Designing a minibinder against 8-oxo-dGTP diphosphatase

The target was an 8-oxo-dGTP diphosphatase from Gammaproteobacteria, an enzyme that breaks down an oxidized nucleotide before it can enter DNA.

Target sequence: MKQRLQVAVAIIFNAEQQVLIARRHAHQHQGDRWEFPGGKREANETRFQALQREIEEEVGLLVHQAEPMMQIVHDYAELEVELDVWIVSEFSGEAIGKEGQALEWCALADLDNKEFPAANIEIIERLTSLYAI

Starting binder, 65 residues: QLSEYKKEFEELKKRFEKLLDENREIFAPFLKKIEELLESGEDEEILADMLDFAFYLMSKVKKKQ

Predicted complex (target, then binder):
Amino acid sequence: MKQRLQVAVAIIFNAEQQVLIARRHAHQHQGDRWEFPGGKREANETRFQALQREIEEEVGLLVHQAEPMMQIVHDYAELEVELDVWIVSEFSGEAIGKEGQALEWCALADLDNKEFPAANIEIIERLTSLYAI
Amino acid sequence: QLSEYKKEFEELKKRFEKLLDENREIFAPFLKKIEELLESGEDEEILADMLDFAFYLMSKVKKKQ
Repeated sequence: MKQRLQVAVAIIFNAEQQVLIARRHAHQHQGDRWEFPGGKREANETRFQALQREIEEEVGLLVHQAEPMMQIVHDYAELEVELDVWIVSEFSGEAIGKEGQALEWCALADLDNKEFPAANIEIIERLTSLYAI
Repeated sequence: QLSEYKKEFEELKKRFEKLLDENREIFAPFLKKIEELLESGEDEEILADMLDFAFYLMSKVKKKQ
């Protein structure tokens, strides 16, 4: 039976039009790459509820408004993963790495100086296109 | 190349052992495919992509439901 996951992904802009990115510092292994905040949607959540919960849990922000940006499907035969990417237009609180991760507000032009998982490259390309820099 | 991918896969399983065990139904087929590619030595590009995605995916599922 094919397994299906949905992962909420947040593109959060501050007033300086910088996007929030995170990096875990547990080890010098493959998991030390930068990423956009987010996580797995639970069975009894709406897409927006999943986004809100993951962002609060991971970085301590309360999401008030967000708009769908894109959905990306990664299909690995027995496992399908859909990245449900949202642009967060309104939030409150101060961002903090609640799991010990490093956080950065990064200008869009500087994202290509950061190492991201391949799965996030399409997101970065769409952001570059949407905000024409 | 293949020996480095085997090392990465063992590290992924070790680092995320609890998460993988708690979500066995979701991940077992995906991990089995990685094992098959490691054993065959074929399609190294697909193997590399799946390993990269596996680490990403573990970071997104690490927080329990």

The site combined nonpolar and aromatic strand residues of the target, including Leu5, Val7, Tyr76 and Val81, with polar loop residues such as His29, Arg33 and Glu35. The binder met it with three helices, the third making most of the contacts. All structures and outcomes here were computed predictions, and nothing was measured in a laboratory. Each step mutated the parent sequence, meaning the best binder up to that point, and was judged against it.

1. Engineered into the parent sequence, lysine 60 to tryptophan and glutamine 65 to histidine greatly loosened predicted binding. Binder Lys60 had lain against target Val7, Gly38 and Gly39 and paired with target Glu35, while Gln65 had no lasting partner. The mutant could not be placed reliably, perhaps because the broad indole ring did not fit the lysine's space. The pair was dropped.

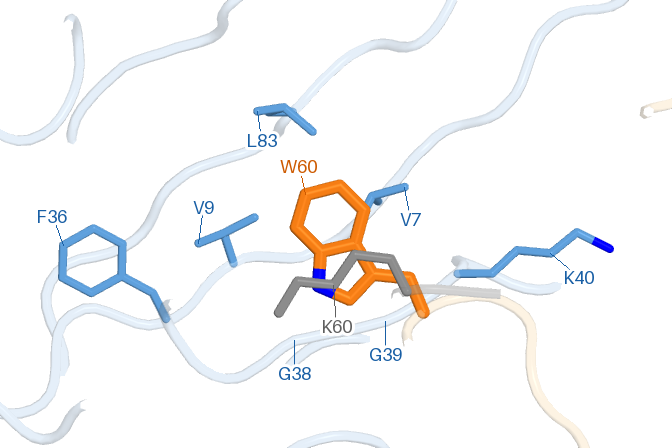
Lysine 60 to tryptophan, with the old side chain gray, the new one orange, and target residues including Val7, Gly38 and Gly39 blue. These views use one predicted model apiece and draw its polar contacts as dashes; the text follows the consensus of the predictions, so the two can differ.

2. Per the model, arginine 15 to glutamine with leucine 57 to glycine probably lowered affinity a great deal. Binder Arg15 had only grazed target His29, whereas Leu57 had rested on target Leu5 and Val81. No dependable complex emerged, and neither mutation was kept. Glycine removes a hydrophobic side chain and destabilizes helices, making it the likelier cause.

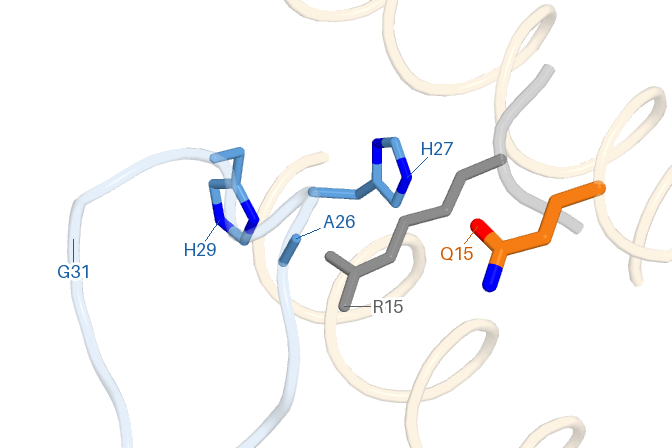
Arginine 15 to glutamine, near target His27 and His29.

3. The prediction for lysine 33 to arginine with lysine 63 to arginine was improved binding. Neither lysine had held a steady contact. The binder's new Arg33, on helix 2, leaned on target Glu78, plausibly helped by arginine's longer reach. Binder Arg63 stayed free, although neighbouring Lys62 gained a salt bridge to target Glu57. Either mutation could have contributed, and both entered the parent sequence.

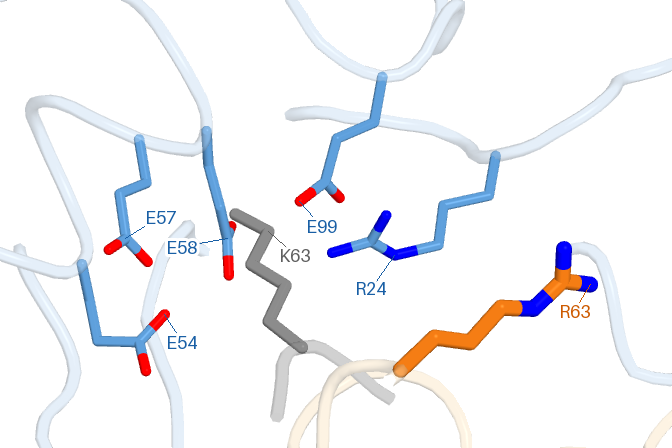
Lysine 63 to arginine, with target Glu54, Glu57, Glu58 and Glu99.

4. When glutamate 8 to methionine and phenylalanine 53 to leucine were introduced, what we saw was tighter predicted binding. Binder Glu8 had brushed target Gln30, and the methionine settled against target His29. On helix 3, Leu53 kept target His74 and Tyr76 but gave up Val81 and Ala119. Meanwhile binder Asp52, Leu57 and Ser59 gained packing on target Ala118, Leu5 and Arg24, respectively. The smaller leucine may have let the helix seat better, though its effect was not isolated. Both mutations were carried forward.

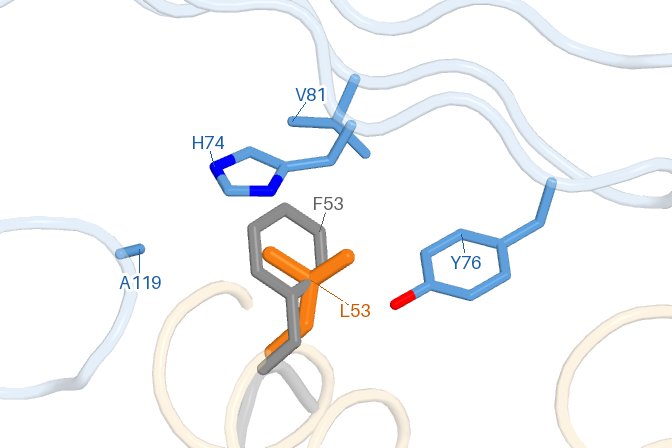
Phenylalanine 53 to leucine, among target His74, Tyr76, Val81 and Ala119.

5. Built into the parent sequence, phenylalanine 16 to tyrosine and lysine 62 to histidine roughly preserved modelled binding. Binder position 16 had no stable contact in either form. His62 lost the lysine's salt bridges to target Glu54, Glu57 and Glu99, suggesting that these charge pairs, made from a binder loop, were worth little. The parent sequence stood.

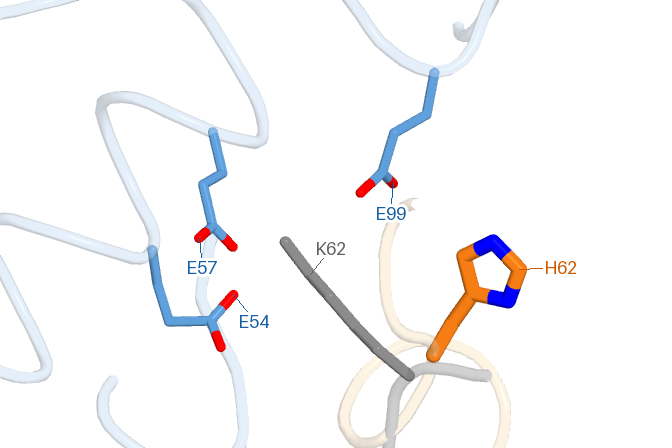
Lysine 62 to histidine, with target Glu54, Glu57 and Glu99.

6. According to the model, phenylalanine 55 to valine with lysine 60 to leucine probably cut affinity sharply. Binder Val55 picked up a contact with target Gln30. Leu60 still touched target Val7 and Gly38, but lost the Glu35 salt bridge and the hydrogen bonds to the target backbone at Phe36, Gly38 and Lys40. A shorter, branched side chain may have suited this space poorly. Both mutations were discarded.

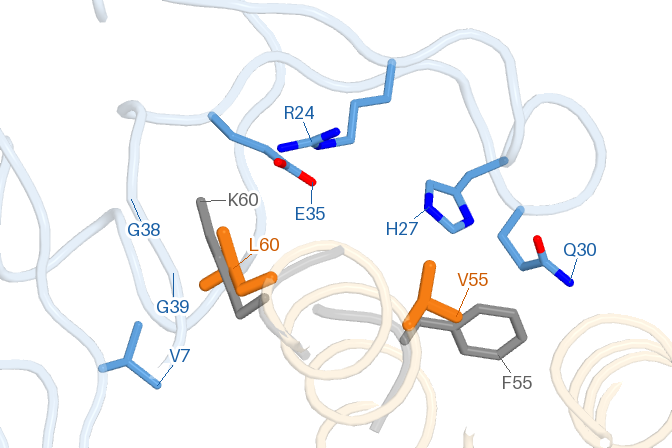
Lysine 60 to leucine and phenylalanine 55 to valine, with target Val7, Gln30, Glu35 and Gly38.

7. For aspartate 52 to tryptophan with tyrosine 56 to tryptophan, the model returned severely impaired binding. Binder Asp52 had paired with target Arg33 and hydrogen-bonded to the Ala118 backbone. Binder Tyr56 had nestled among target Leu83, Pro117 and Ala119 while hydrogen-bonding to Asn120. The mutant had no trustworthy placement and was dropped. Two large indoles presumably could not reproduce that polar fit.

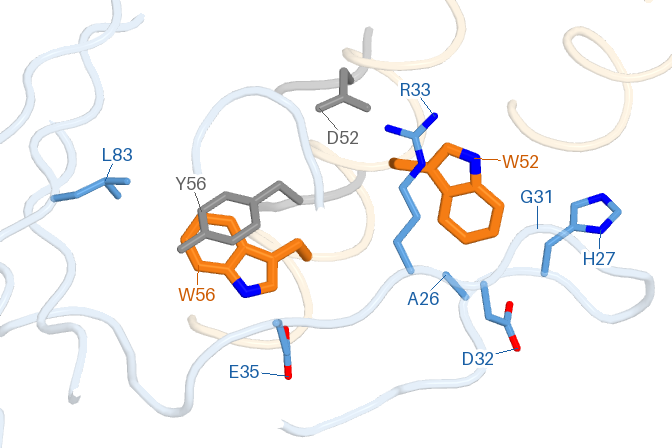
Tyrosine 56 to tryptophan and aspartate 52 to tryptophan, with target Arg33, Glu35 and Leu83.

8. Introducing arginine 15 to serine and arginine 24 to glutamine gave tighter computed binding. Binder Arg15 had skimmed target His27 and Gln28, the serine skimmed only His27, and position 24 stayed off the interface. Elsewhere, binder Asn23 gained a hydrogen bond to target Lys40 and binder Pro29 met target Gln3, but other contacts lapsed and binder Glu22 approached the like-charged target Glu42. The contacts did not clearly explain the gain. Both mutations joined the parent sequence.

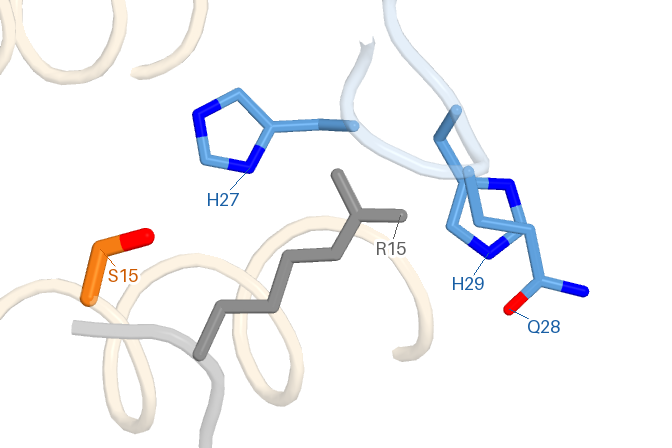
Arginine 15 to serine, beside target His27, Gln28 and His29.

9. Placed in the parent sequence, glutamate 11 to leucine and leucine 57 to tyrosine loosened predicted binding drastically. Binder Glu11 had lain along target His27 and Gln28 and hydrogen-bonded to the His29 backbone, a bond that a leucine side chain cannot make. Tyrosine may also have crowded target Leu5 and Val81, where binder Leu57 had fitted. The bound arrangement became uncertain, and the pair was rejected.

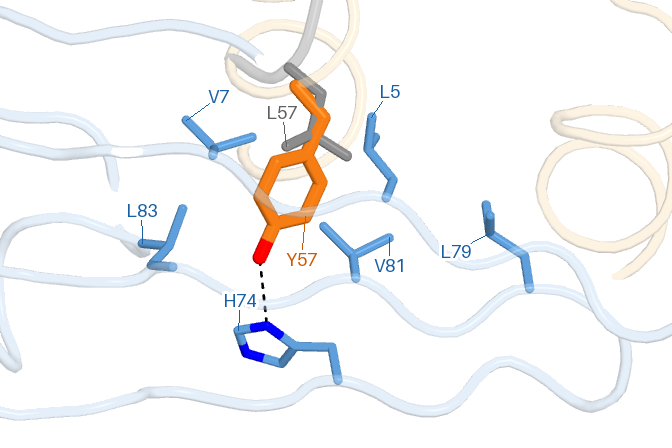
Leucine 57 to tyrosine, with target Leu5, Val7, Val81 and Leu83.

10. Per the model, glutamate 4 to tyrosine with aspartate 52 to tyrosine probably reduced affinity greatly. Binder Glu4 had hydrogen-bonded to target His29, and Asp52 had supplied a countercharge to target Arg33. As in step 7, a design with an aromatic ring at position 52 could not be placed with confidence, hinting that the small acid mattered. Neither mutation was retained.

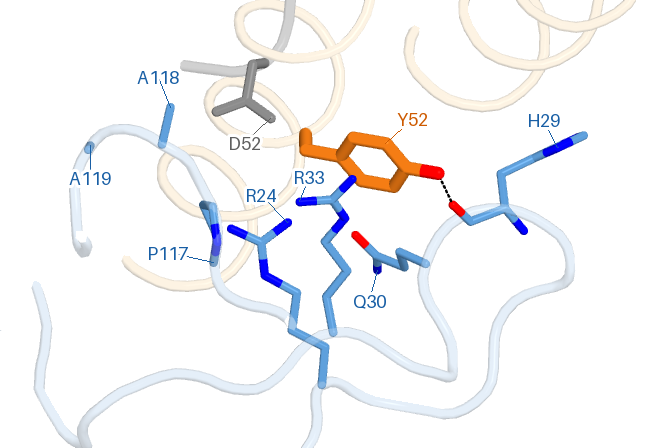
Aspartate 52 to tyrosine, with target Arg33, Pro117 and Ala118.

11. The model's output for glutamate 25 to leucine with phenylalanine 55 to methionine was essentially unaltered binding. Binder position 25 only grazed target Gln3 in either form. Met55 kept the phenylalanine's contact with target Gln30 but lost His27, so an aromatic ring seemed dispensable there. The parent sequence was unchanged.

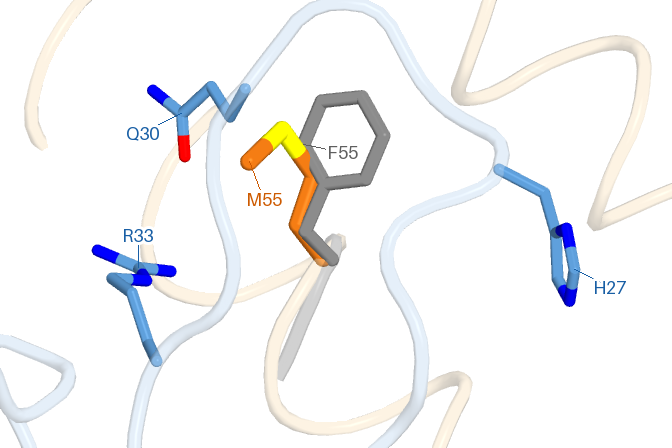
Phenylalanine 55 to methionine, near target His27, Gln30 and Arg33.

12. With arginine 33 to leucine and lysine 60 to arginine introduced, we saw much looser predicted binding. Binder Leu33 traded a salt bridge with target Glu78 for packing on target Tyr76. Binder Arg60 paired with target Glu35 and Glu58, but came near the positive target Arg24 and lost the hydrogen bonds to target Phe36 and Lys40. The wide guanidinium group may have fitted badly despite conserving the charge. The pair was set aside.

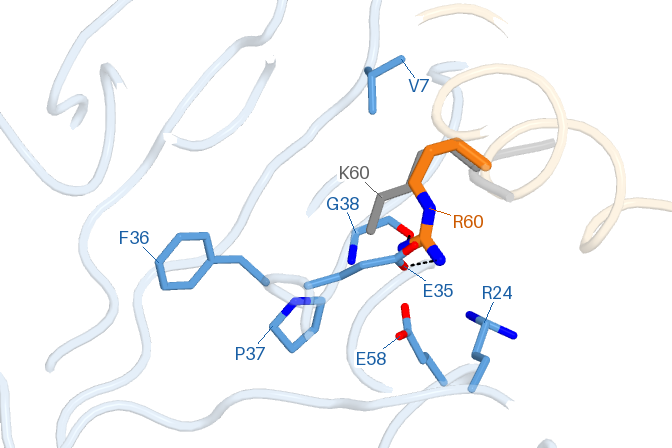
Lysine 60 to arginine, with target Val7, Arg24, Glu35 and Glu58.

13. Engineered into the parent sequence, lysine 6 to arginine and glutamate 44 to lysine left expected binding about the same. Neither binder position engaged the target steadily before or after, which probably explained why even a charge reversal was tolerated. The hydrogen bond from binder Glu4 to target His29 disappeared at no evident cost. The mutations were not adopted.

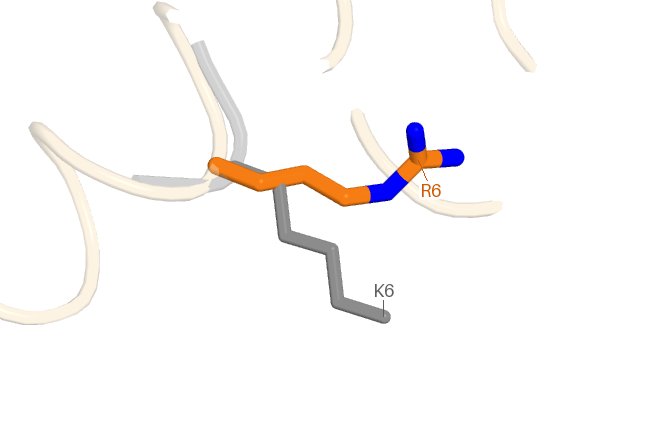
Lysine 6 to arginine, with no target residue near enough to draw.

14. By the model's estimate, glutamate 4 to leucine with methionine 8 to histidine probably did not alter affinity. Binder Leu4 lost the hydrogen bond to target His29, while His8 rested on that residue as methionine had. The bond again looked expendable, and position 8 appeared to accept either side chain. The parent sequence stood.

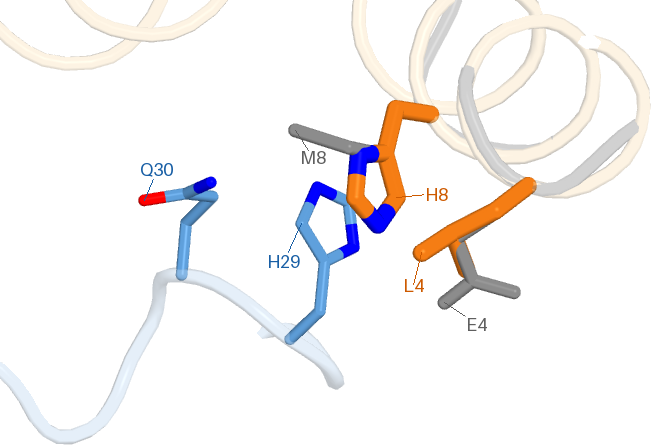
Methionine 8 to histidine and glutamate 4 to leucine, with target His29 and Gln30.

15. The prediction for tyrosine 5 to phenylalanine with proline 29 to glycine was largely unchanged binding. Binder position 5 had no regular partner either way. Pro29 had pressed on target Gln3 and Glu78, whereas glycine scarcely reached Glu78, and binder Arg33 lost its salt bridge to that residue. This part of the interface seemed forgiving, but neither mutation was kept.

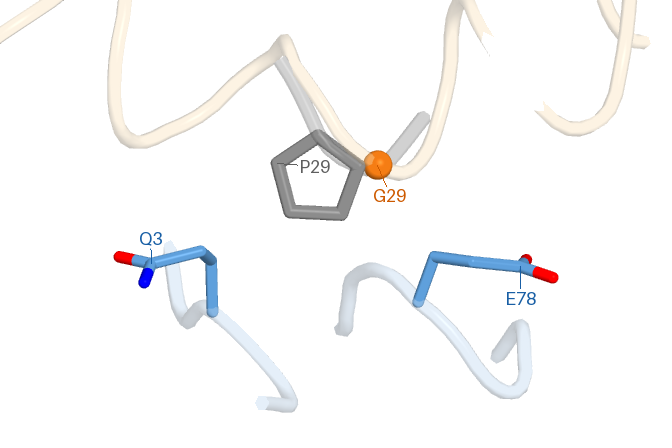
Proline 29 to glycine, beside target Gln3 and Glu78.

16. Once phenylalanine 30 to isoleucine and serine 59 to glutamate were introduced, modelled binding was far looser. Binder Ile30 kept target Leu79 but lost Tyr76. Binder Glu59 exchanged the serine's hydrogen bond to target Glu35 for a salt bridge with target Arg24. Lost aromatic packing, or an added acid near Glu35, could have outweighed the new charge pair. Both mutations were dropped.

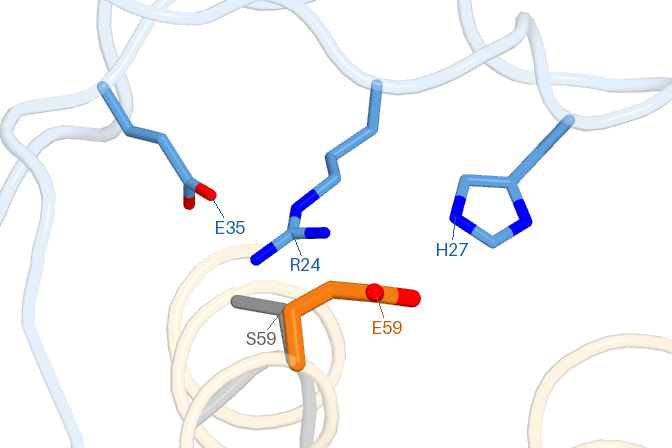
Serine 59 to glutamate, with target Arg24, His27 and Glu35.

17. Added to the parent sequence, leucine 53 to methionine and lysine 60 to methionine approximately preserved predicted binding. Binder Met53 held target His74 and Tyr76 and added Ala119. Binder Met60 lost the bonds to target Glu35 and Phe36, yet kept the packing on Val7, Gly38 and Gly39 and the backbone hydrogen bond with Lys40. A slender shape may therefore have mattered more than charge at position 60, although Met53 could have offset a loss. The parent sequence was retained.

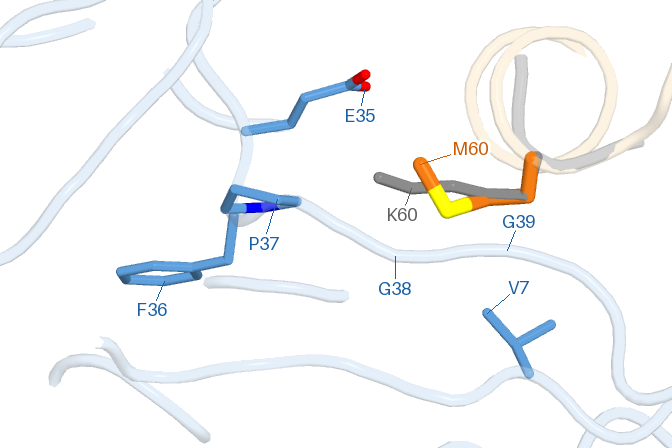
Lysine 60 to methionine, with target Val7, Glu35, Gly38 and Gly39.

18. Per the model, phenylalanine 27 to tyrosine with leucine 53 to phenylalanine probably lowered affinity. Binder Tyr27 touched target Leu79 as well as Leu5, and Phe53 regained target Val81 and Ala119, so the mutated residues were not short of contacts. The result agreed with step 4 in favoring leucine over phenylalanine, though the new Tyr27 hydroxyl beside nonpolar residues might also have been costly. The pair was rejected.

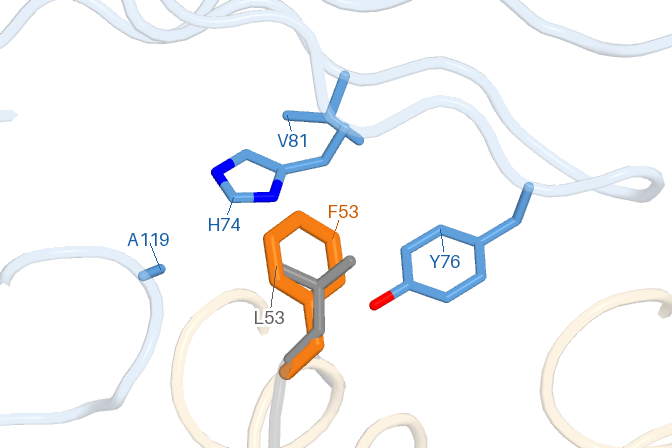
Leucine 53 to phenylalanine, among target His74, Tyr76, Val81 and Ala119.

19. For leucine 53 to arginine with serine 59 to phenylalanine, the model gave greatly impaired binding. Binder Arg53 hydrogen-bonded to target His74 and Tyr76, but put a charge where leucine had offered nonpolar packing. Binder Phe59 lay against target Arg24 and His27 and lacked the serine's bond to Glu35. Either mutation could have caused the loss, and neither was kept.

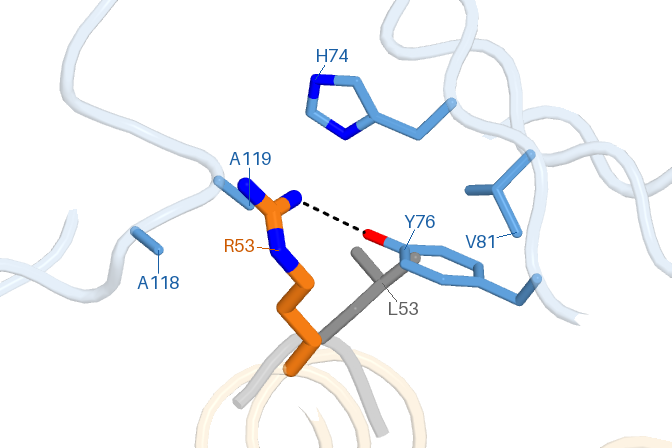
Leucine 53 to arginine, with target His74, Tyr76 and Ala118.

The best design overall was the parent sequence established in step 8. It carried glutamate 8 to methionine, arginine 15 to serine, arginine 24 to glutamine, lysine 33 to arginine, phenylalanine 53 to leucine and lysine 63 to arginine. Its predicted binding was far better than that of the starting binder, and its interface was modelled with confidence.

Final binder sequence: QLSEYKKMFEELKKSFEKLLDENQEIFAPFLKRIEELLESGEDEEILADMLDLAFYLMSKVKRKQ

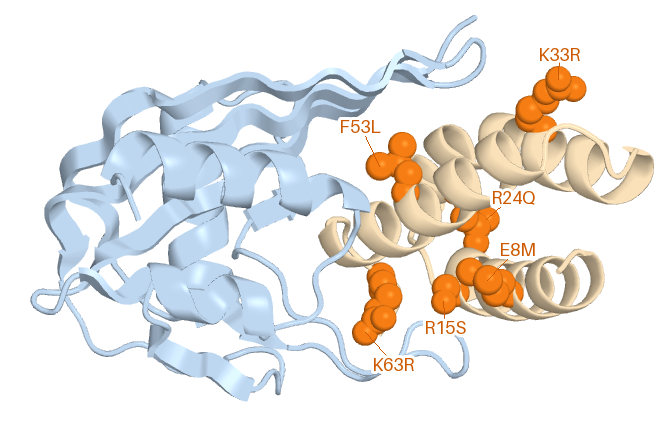
The final complex, with the target pale blue, the binder pale orange and the side chains that differ from the start as orange spheres.

Because mutations came in pairs, the preferences at single positions remained inferences. The predictions favored an interface centred on binder helix 3, with a small acid at position 52 facing target Arg33, leucine or methionine at 53 against target His74 and Tyr76, and tyrosine at 56 reaching target Asn120. They also favored leucine at 57 on target Leu5 and Val81, a small hydrogen-bonding serine at 59 beside target Glu35, and a slender lysine or methionine at 60 along target Gly38 and Gly39. In support, the favored design placed binder Met8 and Glu11 on the target's His29 loop, binder Phe30 on target Tyr76 and Leu79, and binder Arg33 beside target Glu78.

The predictions disfavored designs with aromatic residues at binder position 52, phenylalanine or arginine at 53, tryptophan at 56, glycine or tyrosine at 57, glutamate or phenylalanine at 59, and tryptophan, leucine or arginine at 60. Several outlying polar contacts could be lost with little predicted effect, while new salt bridges and extra packing did not appear to compensate for a poor fit along helix 3.